Swapping side chains in an antibody against a DUF3253 protein

A glutamate on one of the target's helices sat in the middle of the site, with leucines on one side and a short loop between strands on the other. The target was a DUF3253 domain-containing protein from Pseudomonadota, possibly just one domain of it, and the binder was an antibody Fv. Every structure and binding effect described here was computed, not measured.

Target sequence: MIDSDPIDRISAAIMDYLAIRPQAADSLEGIHHWWINWAGQEAPLEMTQLALESLAAKGQLQVRLLAGREIWSRAPAKQG

Starting antibody: VH: QVQLKQSGPGLVQPSQSLSITCTVSGFSLAYNKVHWVRQSPGKGLEWLGVIDLAGVKFYNTPFTSRLSINKDNSKSQVFFKMNSLQSNDTAIYYCARQRMLLIGVLDYWGQGTLVTVSA VL: DILLTQSPVILSVSPGERVSFSCRASQSIDGNLHWYQQRTNGSPRLLIKYATTLADGIPSRFSGSGSGTDFTLSINSVESEDIADYYCQQSWELPLTFGAGTKLELK

Backbone model:
Amino acid sequence: MIDSDPIDRISAAIMDYLAIRPQAADSLEGIHHWWINWAGQEAPLEMTQLALESLAAKGQLQVRLLAGREIWSRAPAKQG
Amino acid sequence: QVQLKQSGPGLVQPSQSLSITCTVSGFSLAYNKVHWVRQSPGKGLEWLGVIDLAGVKFYNTPFTSRLSINKDNSKSQVFFKMNSLQSNDTAIYYCARQRMLLIGVLDYWGQGTLVTVSA
Amino acid sequence: DILLTQSPVILSVSPGERVSFSCRASQSIDGNLHWYQQRTNGSPRLLIKYATTLADGIPSRFSGSGSGTDFTLSINSVESEDIADYYCQQSWELPLTFGAGTKLELK
């Protein structure tokens, strides 16, 4: 059993990518393959989806359905 | 075995609220989304909204002011509430499951709840 | 919103015949089109997902084809249990939308 939650590690990788590229947006598959450095230990795609959903629930990401795909990006600043 | 079971049928007076509970079994609300769809003679099948894995909600535009979808993962329940019903809201209301990653695919449906709004 | 137009309204066939159902989208939706069966007093049942992929537990006599705007559901040899209404639904964008349905009846 690993010592840290895989979802937490994936979430951190996503937010690290966005810290460098704050305007980036992509689908689950794009984020999974291009935003995360797996270092030979690629998790199932489902784990990346759970991480994205967790970040959205915390208000850090937003999602839109565009052309049959969910597109994830940094959440906008709060609006009153 | 995947199942969505809805609370029973209802007669609703105009301007009152509708509440339906969808109790799911055979899958987890942490890994599956639940959509709500109604079916009426006038409008056919009409998508109402969805609650996603993390509890974020998206509603069809005409219903945003009067629709509320919530869930309790530990009880395996999704709660549908619609306010200010009128006679044209008479329909069969369904909850339906979407598996993670099968965007917009509704693979299992509840038995439906007939809601009649008196004239 | 994306309009899905189904035709014909009613299909009447004899048992064992091949039947096809048409669904046309008001804009390209690539393969984001799904088919449902609804028997009298029943709930919708997923038949085909993503235009061509048979859902779990659906008999192989059902098939789907098409992409873009024009989609077809086919039953290669109609059985009596196939008497139902058939609906298409798109998942290209929210709101999800459905066609008005095609009723299948036996002669």
């Amino acid at each position: 059993m690993i010592d840290s939650d895989p979802i937490d590690r994936i979430s951190a990788a996503i937010m690290d990518y966005l810290a460098i590229r704050p305007q980036a947006a992509d689908s689950l598959e794009g984020i999974h393959h291009w935003w995360i450095n797996w270092a030979g230990q690629e998790a199932p795609l489902e784990m990346t989806q759970l991480a994205l959903e967790s970040l959205a629930a915390k208000g850090q990401l937003q999602v839109r359905l565009l052309a049959g795909r969910e597109i994830w990006s940094r959440a906008p600043a709060k609006q009153g | 075995q995947v199942q969505l079971k809805q609370s029973g049928p209802g007669l609703v007076q105009p301007s009152q609220s509708l509440s339906i509970t969808c109790t799911v079994s055979g899958f987890s609300l942490a890994y599956n989304k639940v959509h709500w769809v109604r079916q009426s003679p006038g409008k056919g099948l009409e998508w109402l909204g969805v609650i996603d894995l993390a509890g974020v909600k998206f509603y069809n535009t005409p219903f945003t002011s009067r629709l509320s979808i919530n869930k309790d993962n530990s009880k395996s329940q999704v709660f549908f509430k619609m306010n200010s019903l009128q006679s044209n809201d008479t329909a069969i209301y369904y909850c339906a499951r979407q598996r993670m990653l099968l965007i917009g695919v509704l693979d299992y449906w509840g038995q439906g709840t007939l809601v009649t709004v008196s004239a | 919103d994306i309009l899905l137009t189904q035709s014909p309204v009613i299909l009447s066939v004899s048992p064992g015949e091949r039947v096809s159902f048409s669904c046309r989208a008001s804009q390209s939706i690539d393969g984001n089109l799904h088919w449902y069966q609804q028997r009298t007093n029943g709930s919708p049942r997923l038949l085909i997902k993503y235009a061509t992929t048979l859902a779990d537990g659906i008999p192989s006599r059902f098939s789907g084809s098409g992409s873009g705007t024009d989609f077809t559901l086919s039953i290669n040899s109609v059985e009596s249990e196939d008497i139902a209404d058939y609906y298409c639904q798109q998942s290209w964008e929210l709101p999800l939308t459905f066609g008005a349905g095609t009723k299948l009846e036996l002669k």

Residues are numbered sequentially along each chain, not by an antibody scheme. Antibody residues are labelled VH or VL, and unlabelled ones belong to the target. In the starting model, CDR-H2 of VH covered that central glutamate, Glu53, while CDR-H3 reached from the helix around Glu46 to the strand residue Glu70. CDR-L3 of VL met the loop at Ala67 and Gly68. Each mutant was made from the best design so far, called the parent sequence, and compared with it.

1. VH p.Tyr31Leu scored about level with the parent sequence, which was kept. The tyrosine in CDR-H1 had rested against Leu50, and the leucine did the same. Either side chain can offer a nonpolar surface to a leucine, so the ring and its hydroxyl apparently added little here.

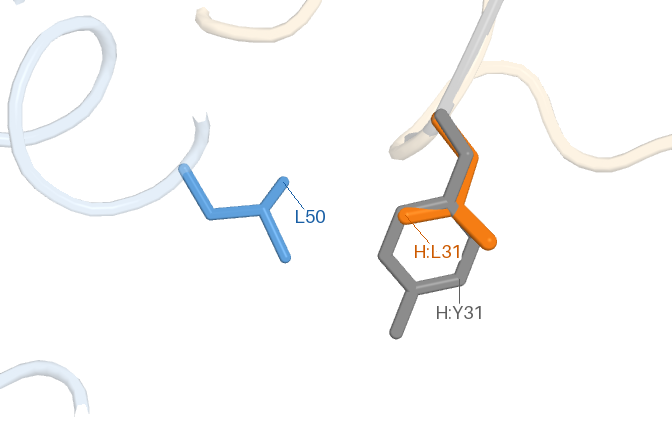
VH p.Tyr31Leu beside Leu50, with the old side chain in gray, the new one in orange and target residues in blue, as in the other close-ups. Here and below, any dashes link polar atoms that lie close in one sampled model; the description keeps to bonds found in a majority of the models.

2. VL p.Trp92Thr brought a large predicted loss and was dropped. The tryptophan in CDR-L3 had lain against Ala67, with its backbone hydrogen-bonded to the backbone of Ala67 and Gly68. With threonine, the antibody could not be placed reliably on the target. Threonine has the same backbone groups, so the large ring may have been needed to seat the loops against each other.

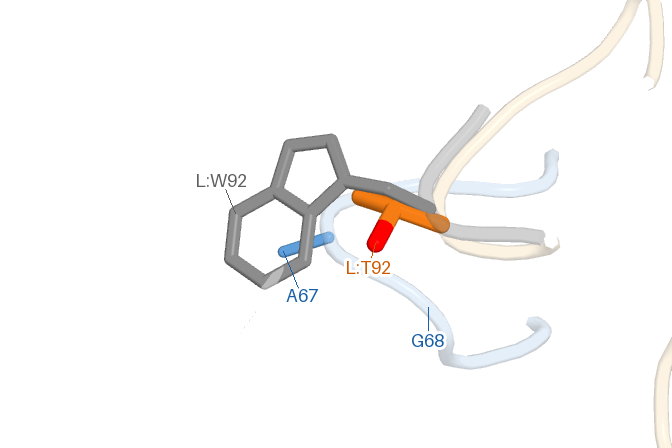
VL p.Trp92Thr laid onto the parent's pose, with Ala67 and Gly68.

3. The mutant combining VH p.Ala54Lys and VL p.Trp92Gln ranked far lower than the parent sequence and was discarded. VH Ala54 had touched Glu53, and VL Trp92 had held the Ala67–Gly68 loop, but the mutant's binding mode was uncertain. A lysine near a glutamate looks attractive on paper, yet any benefit could have been hidden by the removal of the tryptophan ring. The two effects could not be separated.

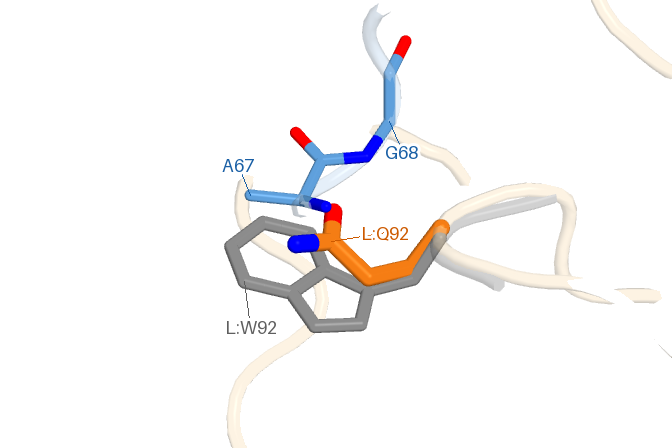
VL p.Trp92Gln superimposed on the parent's pose, next to Ala67 and Gly68.

4. With VH p.Ile103Thr, the antibody was a poorer predicted binder, so the isoleucine stayed. That CDR-H3 residue had packed against Arg69 and Glu70, whereas the threonine version gave no dependable model of the complex. Charged residues still have nonpolar stems, and the smaller, more polar threonine probably covered these less well.

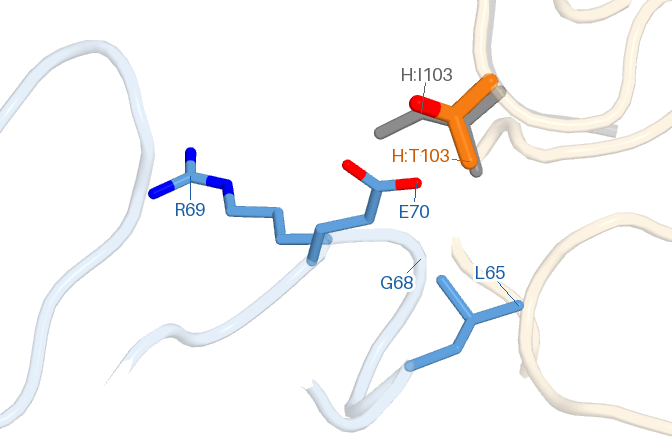
VH p.Ile103Thr among Leu65, Gly68, Arg69 and Glu70.

5. VH p.Ala54Val produced no clear predicted gain or loss, and the parent sequence stood. Alanine had touched only Glu53, while valine also reached Ser54 and Ala57 along the helix. There was evidently room for a larger side chain, but the added contact did not translate into a better ranking.

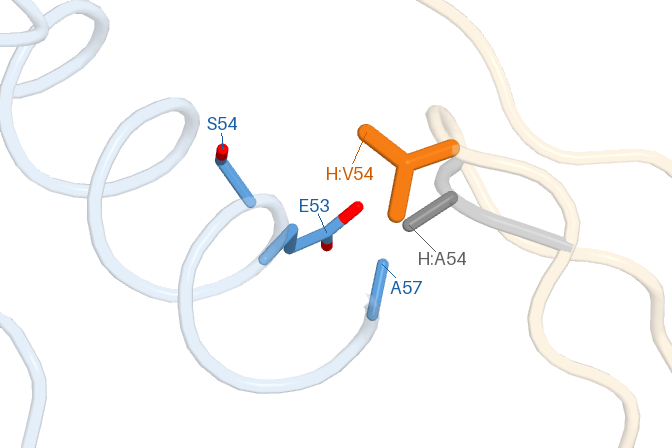
VH p.Ala54Val with Glu53, Ser54 and Ala57.

6. VL p.Asn32Gln scored above the parent sequence and was carried forward. The asparagine in CDR-L1 had only grazed Ala67 and Gly68, but glutamine settled against Gly68. The swap kept the amide and lengthened the side chain by a methylene group. Since glycine leaves its backbone exposed, that extra reach was probably enough to close the gap.

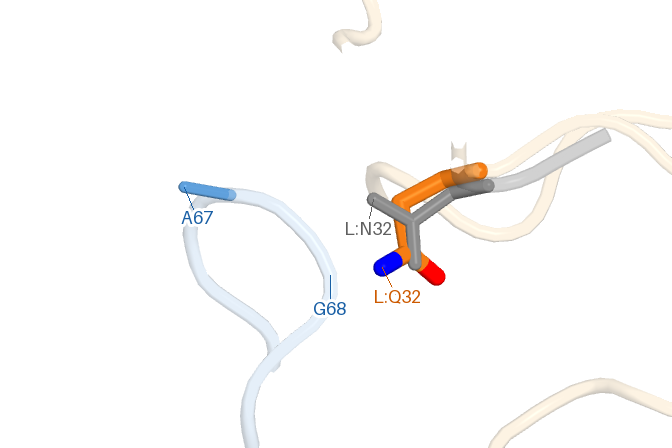
VL p.Asn32Gln next to Ala67 and Gly68.

7. Together, VH p.Phe58Leu and VH p.Met100Arg gave a much poorer predicted binder, and neither was kept. VH Phe58 had covered Val63, and VH Met100 had lain across Glu46, Gln49 and Leu50. No trustworthy arrangement emerged for the mutant. Arginine might have paired with Glu46, but it would also have brought charge up to Leu50, while the smaller leucine might have fallen short of Val63. Either swap could have been responsible.

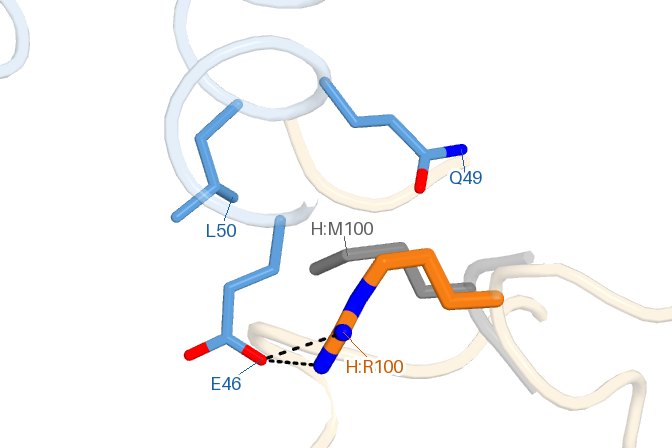
VH p.Met100Arg with Glu46, Gln49 and Leu50.

8. Pairing VH p.Ile103Thr with VL p.Trp92Tyr led to a large predicted loss, leaving the parent sequence in place. The isoleucine had leaned on Glu70 and the tryptophan had gripped the Ala67–Gly68 loop, and without them the docking was unreliable. The threonine swap had already been unfavorable alone. The steeper fall here suggested that tyrosine added to the cost, though the parent had also changed since then.

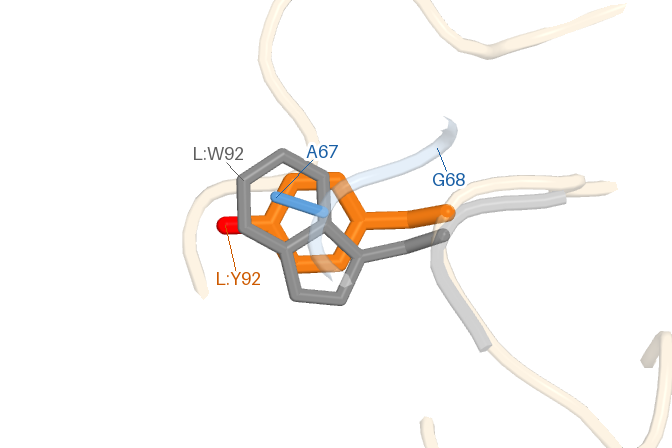
VL p.Trp92Tyr beside Ala67 and Gly68.

9. VH p.Leu53Asp plus VL p.Ser91Ala scored far below the parent sequence and went no further. VH Leu53 had packed against the target's Glu53, whereas VL Ser91 had merely brushed Leu65 and Gly68. The mutant had no convincing bound structure. Replacing a nonpolar contact with a negative charge beside a glutamate seemed the likelier cause, although the serine swap was never tested alone.

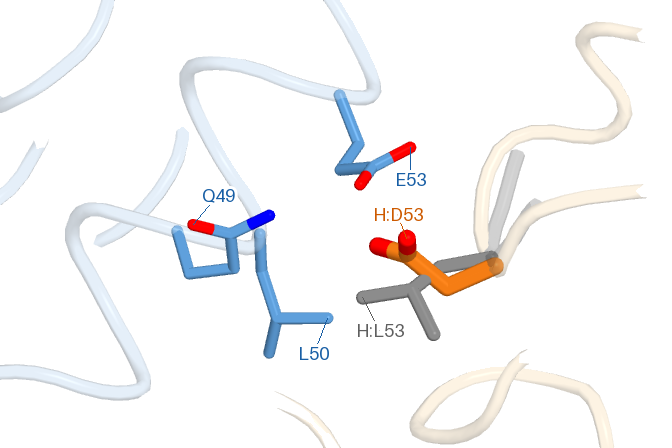
VH p.Leu53Asp overlaid on the parent's pose, with Gln49, Leu50 and Glu53.

10. A mutant carrying VH p.Gln98Asn and VL p.Trp92Tyr ranked lower and was set aside. Neither residue at VH position 98 made a lasting contact with the target. The tyrosine still lay against Ala67 and kept the backbone hydrogen bond to Gly68, but lost the one to Ala67. Elsewhere, VH Lys33 gave up its salt bridge to Glu53, while VH Leu101 gained contact with Leu45 and a backbone hydrogen bond to Gln49. Tyrosine thus looked like only a partial stand-in for tryptophan, though the VH swap could also have shifted CDR-H3.

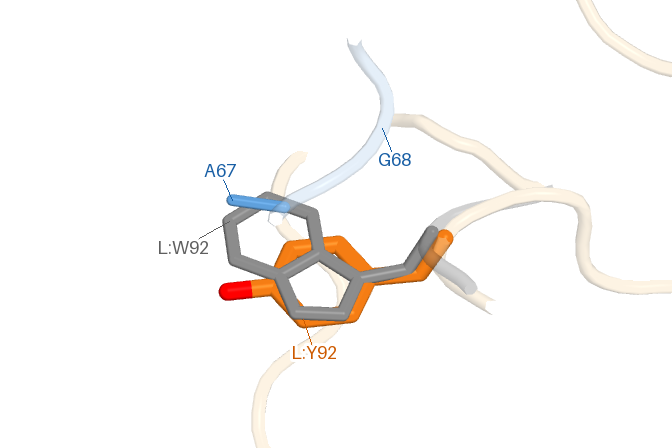
VL p.Trp92Tyr with the loop residues Ala67 and Gly68.

11. VH p.Leu101Tyr and VH p.Ile103Trp, made together, ranked far lower, and the parent sequence was retained. The leucine had fitted against Glu46 and Gln49, and the isoleucine against Glu70. With both enlarged, the position of the antibody became uncertain. The aromatic rings may have crowded CDR-H3 against the target, but the result did not show whether one alone would have fitted.

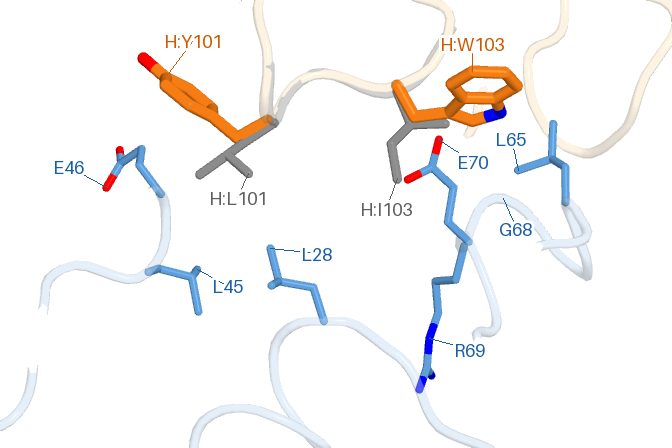
VH p.Leu101Tyr and VH p.Ile103Trp placed on the parent's pose, among Leu28, Leu45, Glu46, Leu65, Gly68, Arg69 and Glu70.

12. VH p.Ile103Thr, this time alone in the parent sequence containing VL Gln32, again scored below it and was not adopted. The complex could now be modelled, and threonine touched Glu70 just as isoleucine had. The unchanged partner did not explain the loss, but a smaller nonpolar surface remained a plausible reason.

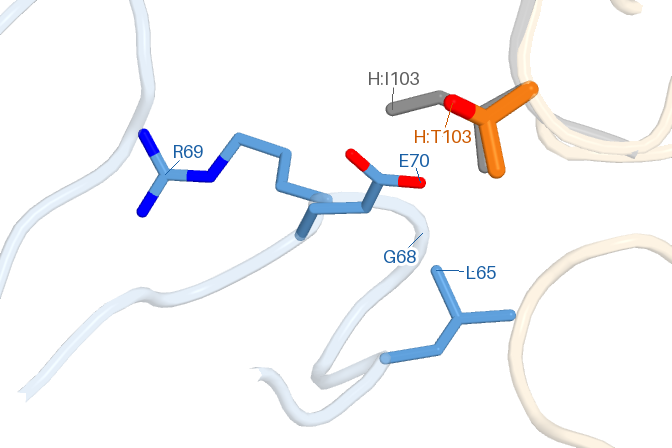
VH p.Ile103Thr with Leu65, Gly68, Arg69 and Glu70 around it.

13. The combination of VH p.Tyr31Asp and VH p.Asp52Met delivered a large predicted gain and became the parent sequence. VH Asp52 had pressed its negative charge close to Glu53, and methionine kept the contact without the repulsion. At VH position 31, the tyrosine's contact with Leu50 gave way to an aspartate against Glu46, which created a new pairing of like charges. Relief at Glu53 was therefore the more plausible source of the gain, but neither swap was isolated.

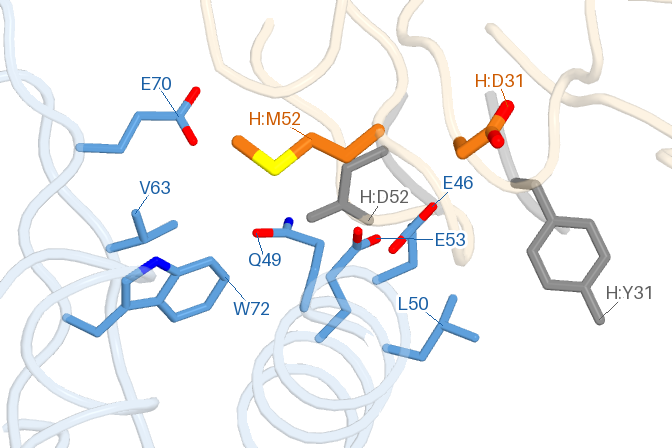
VH p.Asp52Met and VH p.Tyr31Asp with Glu46, Gln49, Leu50, Glu53, Val63, Glu70 and Trp72.

14. VH p.Met52Arg made a better predicted binder and was carried forward. Methionine had simply rested on Glu53. Arginine kept that contact, extended to Val63 and formed salt bridges with Glu53 and Glu70, linking the target's helix to its strand. The backbones of VH Leu53 and VH Ala54 lost their hydrogen bonds to Glu53, but the long, positive side chain apparently more than made up for them.

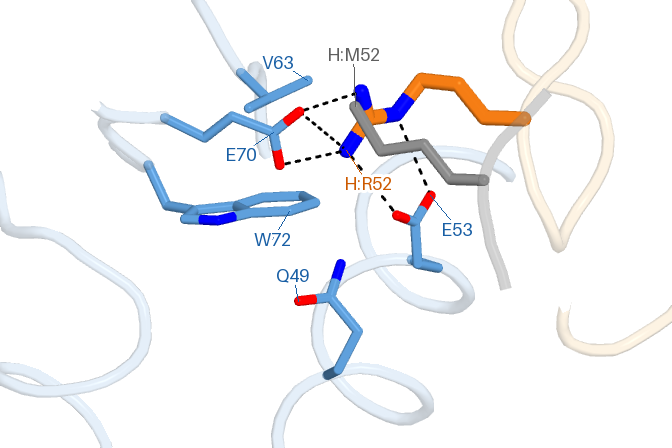
VH p.Met52Arg with Gln49, Glu53, Val63, Glu70 and Trp72.

15. For VH p.Arg52Ser the predicted loss was large, and the arginine stayed. Serine hydrogen-bonded to Glu53 but gave up the packing and salt bridges that arginine had made. VH Lys33 regained its salt bridge to Glu53, and VH Leu101 traded contact with Leu45 for Gln49, without rescuing the mutant. Avoiding a negative charge did not seem sufficient at this position, where length probably mattered too.

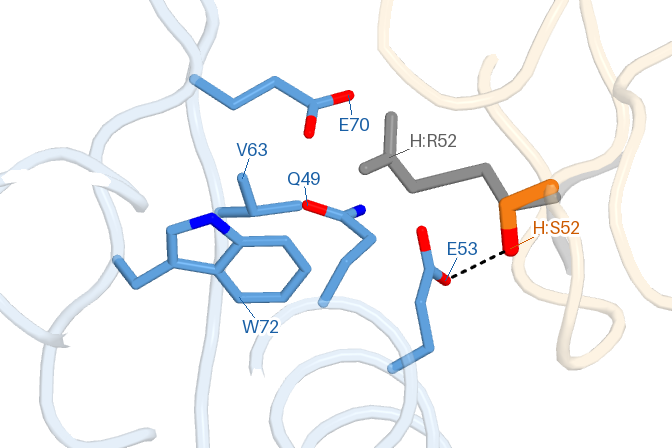
VH p.Arg52Ser with Gln49, Glu53, Val63, Glu70 and Trp72.

The best design overall was mutant 14, which carried VH p.Tyr31Asp, VH p.Asp52Arg and VL p.Asn32Gln. It was a far better predicted binder than the starting antibody, and its interface was modelled with confidence.

Final antibody: VH: QVQLKQSGPGLVQPSQSLSITCTVSGFSLADNKVHWVRQSPGKGLEWLGVIRLAGVKFYNTPFTSRLSINKDNSKSQVFFKMNSLQSNDTAIYYCARQRMLLIGVLDYWGQGTLVTVSA VL: DILLTQSPVILSVSPGERVSFSCRASQSIDGQLHWYQQRTNGSPRLLIKYATTLADGIPSRFSGSGSGTDFTLSINSVESEDIADYYCQQSWELPLTFGAGTKLELK

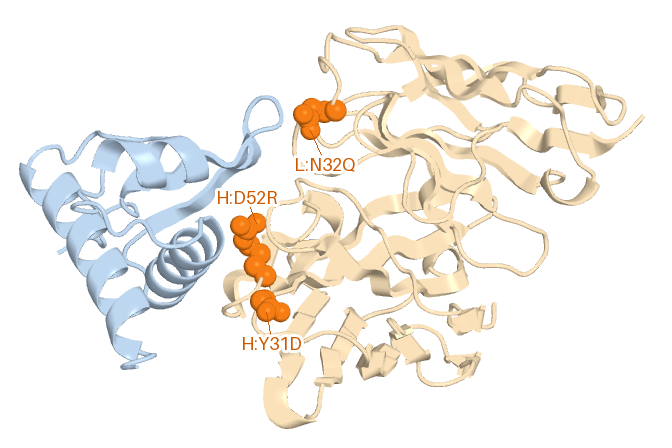
The whole final complex, with the target in pale blue, the antibody in pale orange and the side chains that differ from the start as orange spheres.

Against this target, the predictions favored a long, positive side chain between Glu53 and Glu70. VH Arg52 filled that role, with VH Lys33 also pairing with Glu70. At the Ala67–Gly68 loop, they favored tryptophan at VL position 92, with its backbone hydrogen bonds intact, and a glutamine at VL position 32 long enough to reach Gly68.

Nonpolar side chains carried the rest of the modelled interface. VH Met100 and VH Leu101 covered the helix from Leu45 to Leu50, VH Leu53 and VH Val56 lay farther along it, and VH Phe58, VL Leu94 and VH Ile103 met Val63, Leu65 and Glu70, respectively. Of these, only VH Ile103 was tested alone, and it was preferred over threonine. VH positions 31 and 54 tolerated some variation, and VH Asp31 had no demonstrated benefit of its own.

The predictions argued against short side chains at VH position 52 and against giving up VL Trp92. Less firmly, because the swaps came in pairs, they also disfavored negative charge beside Glu53 and bulky rings at both VH positions 101 and 103.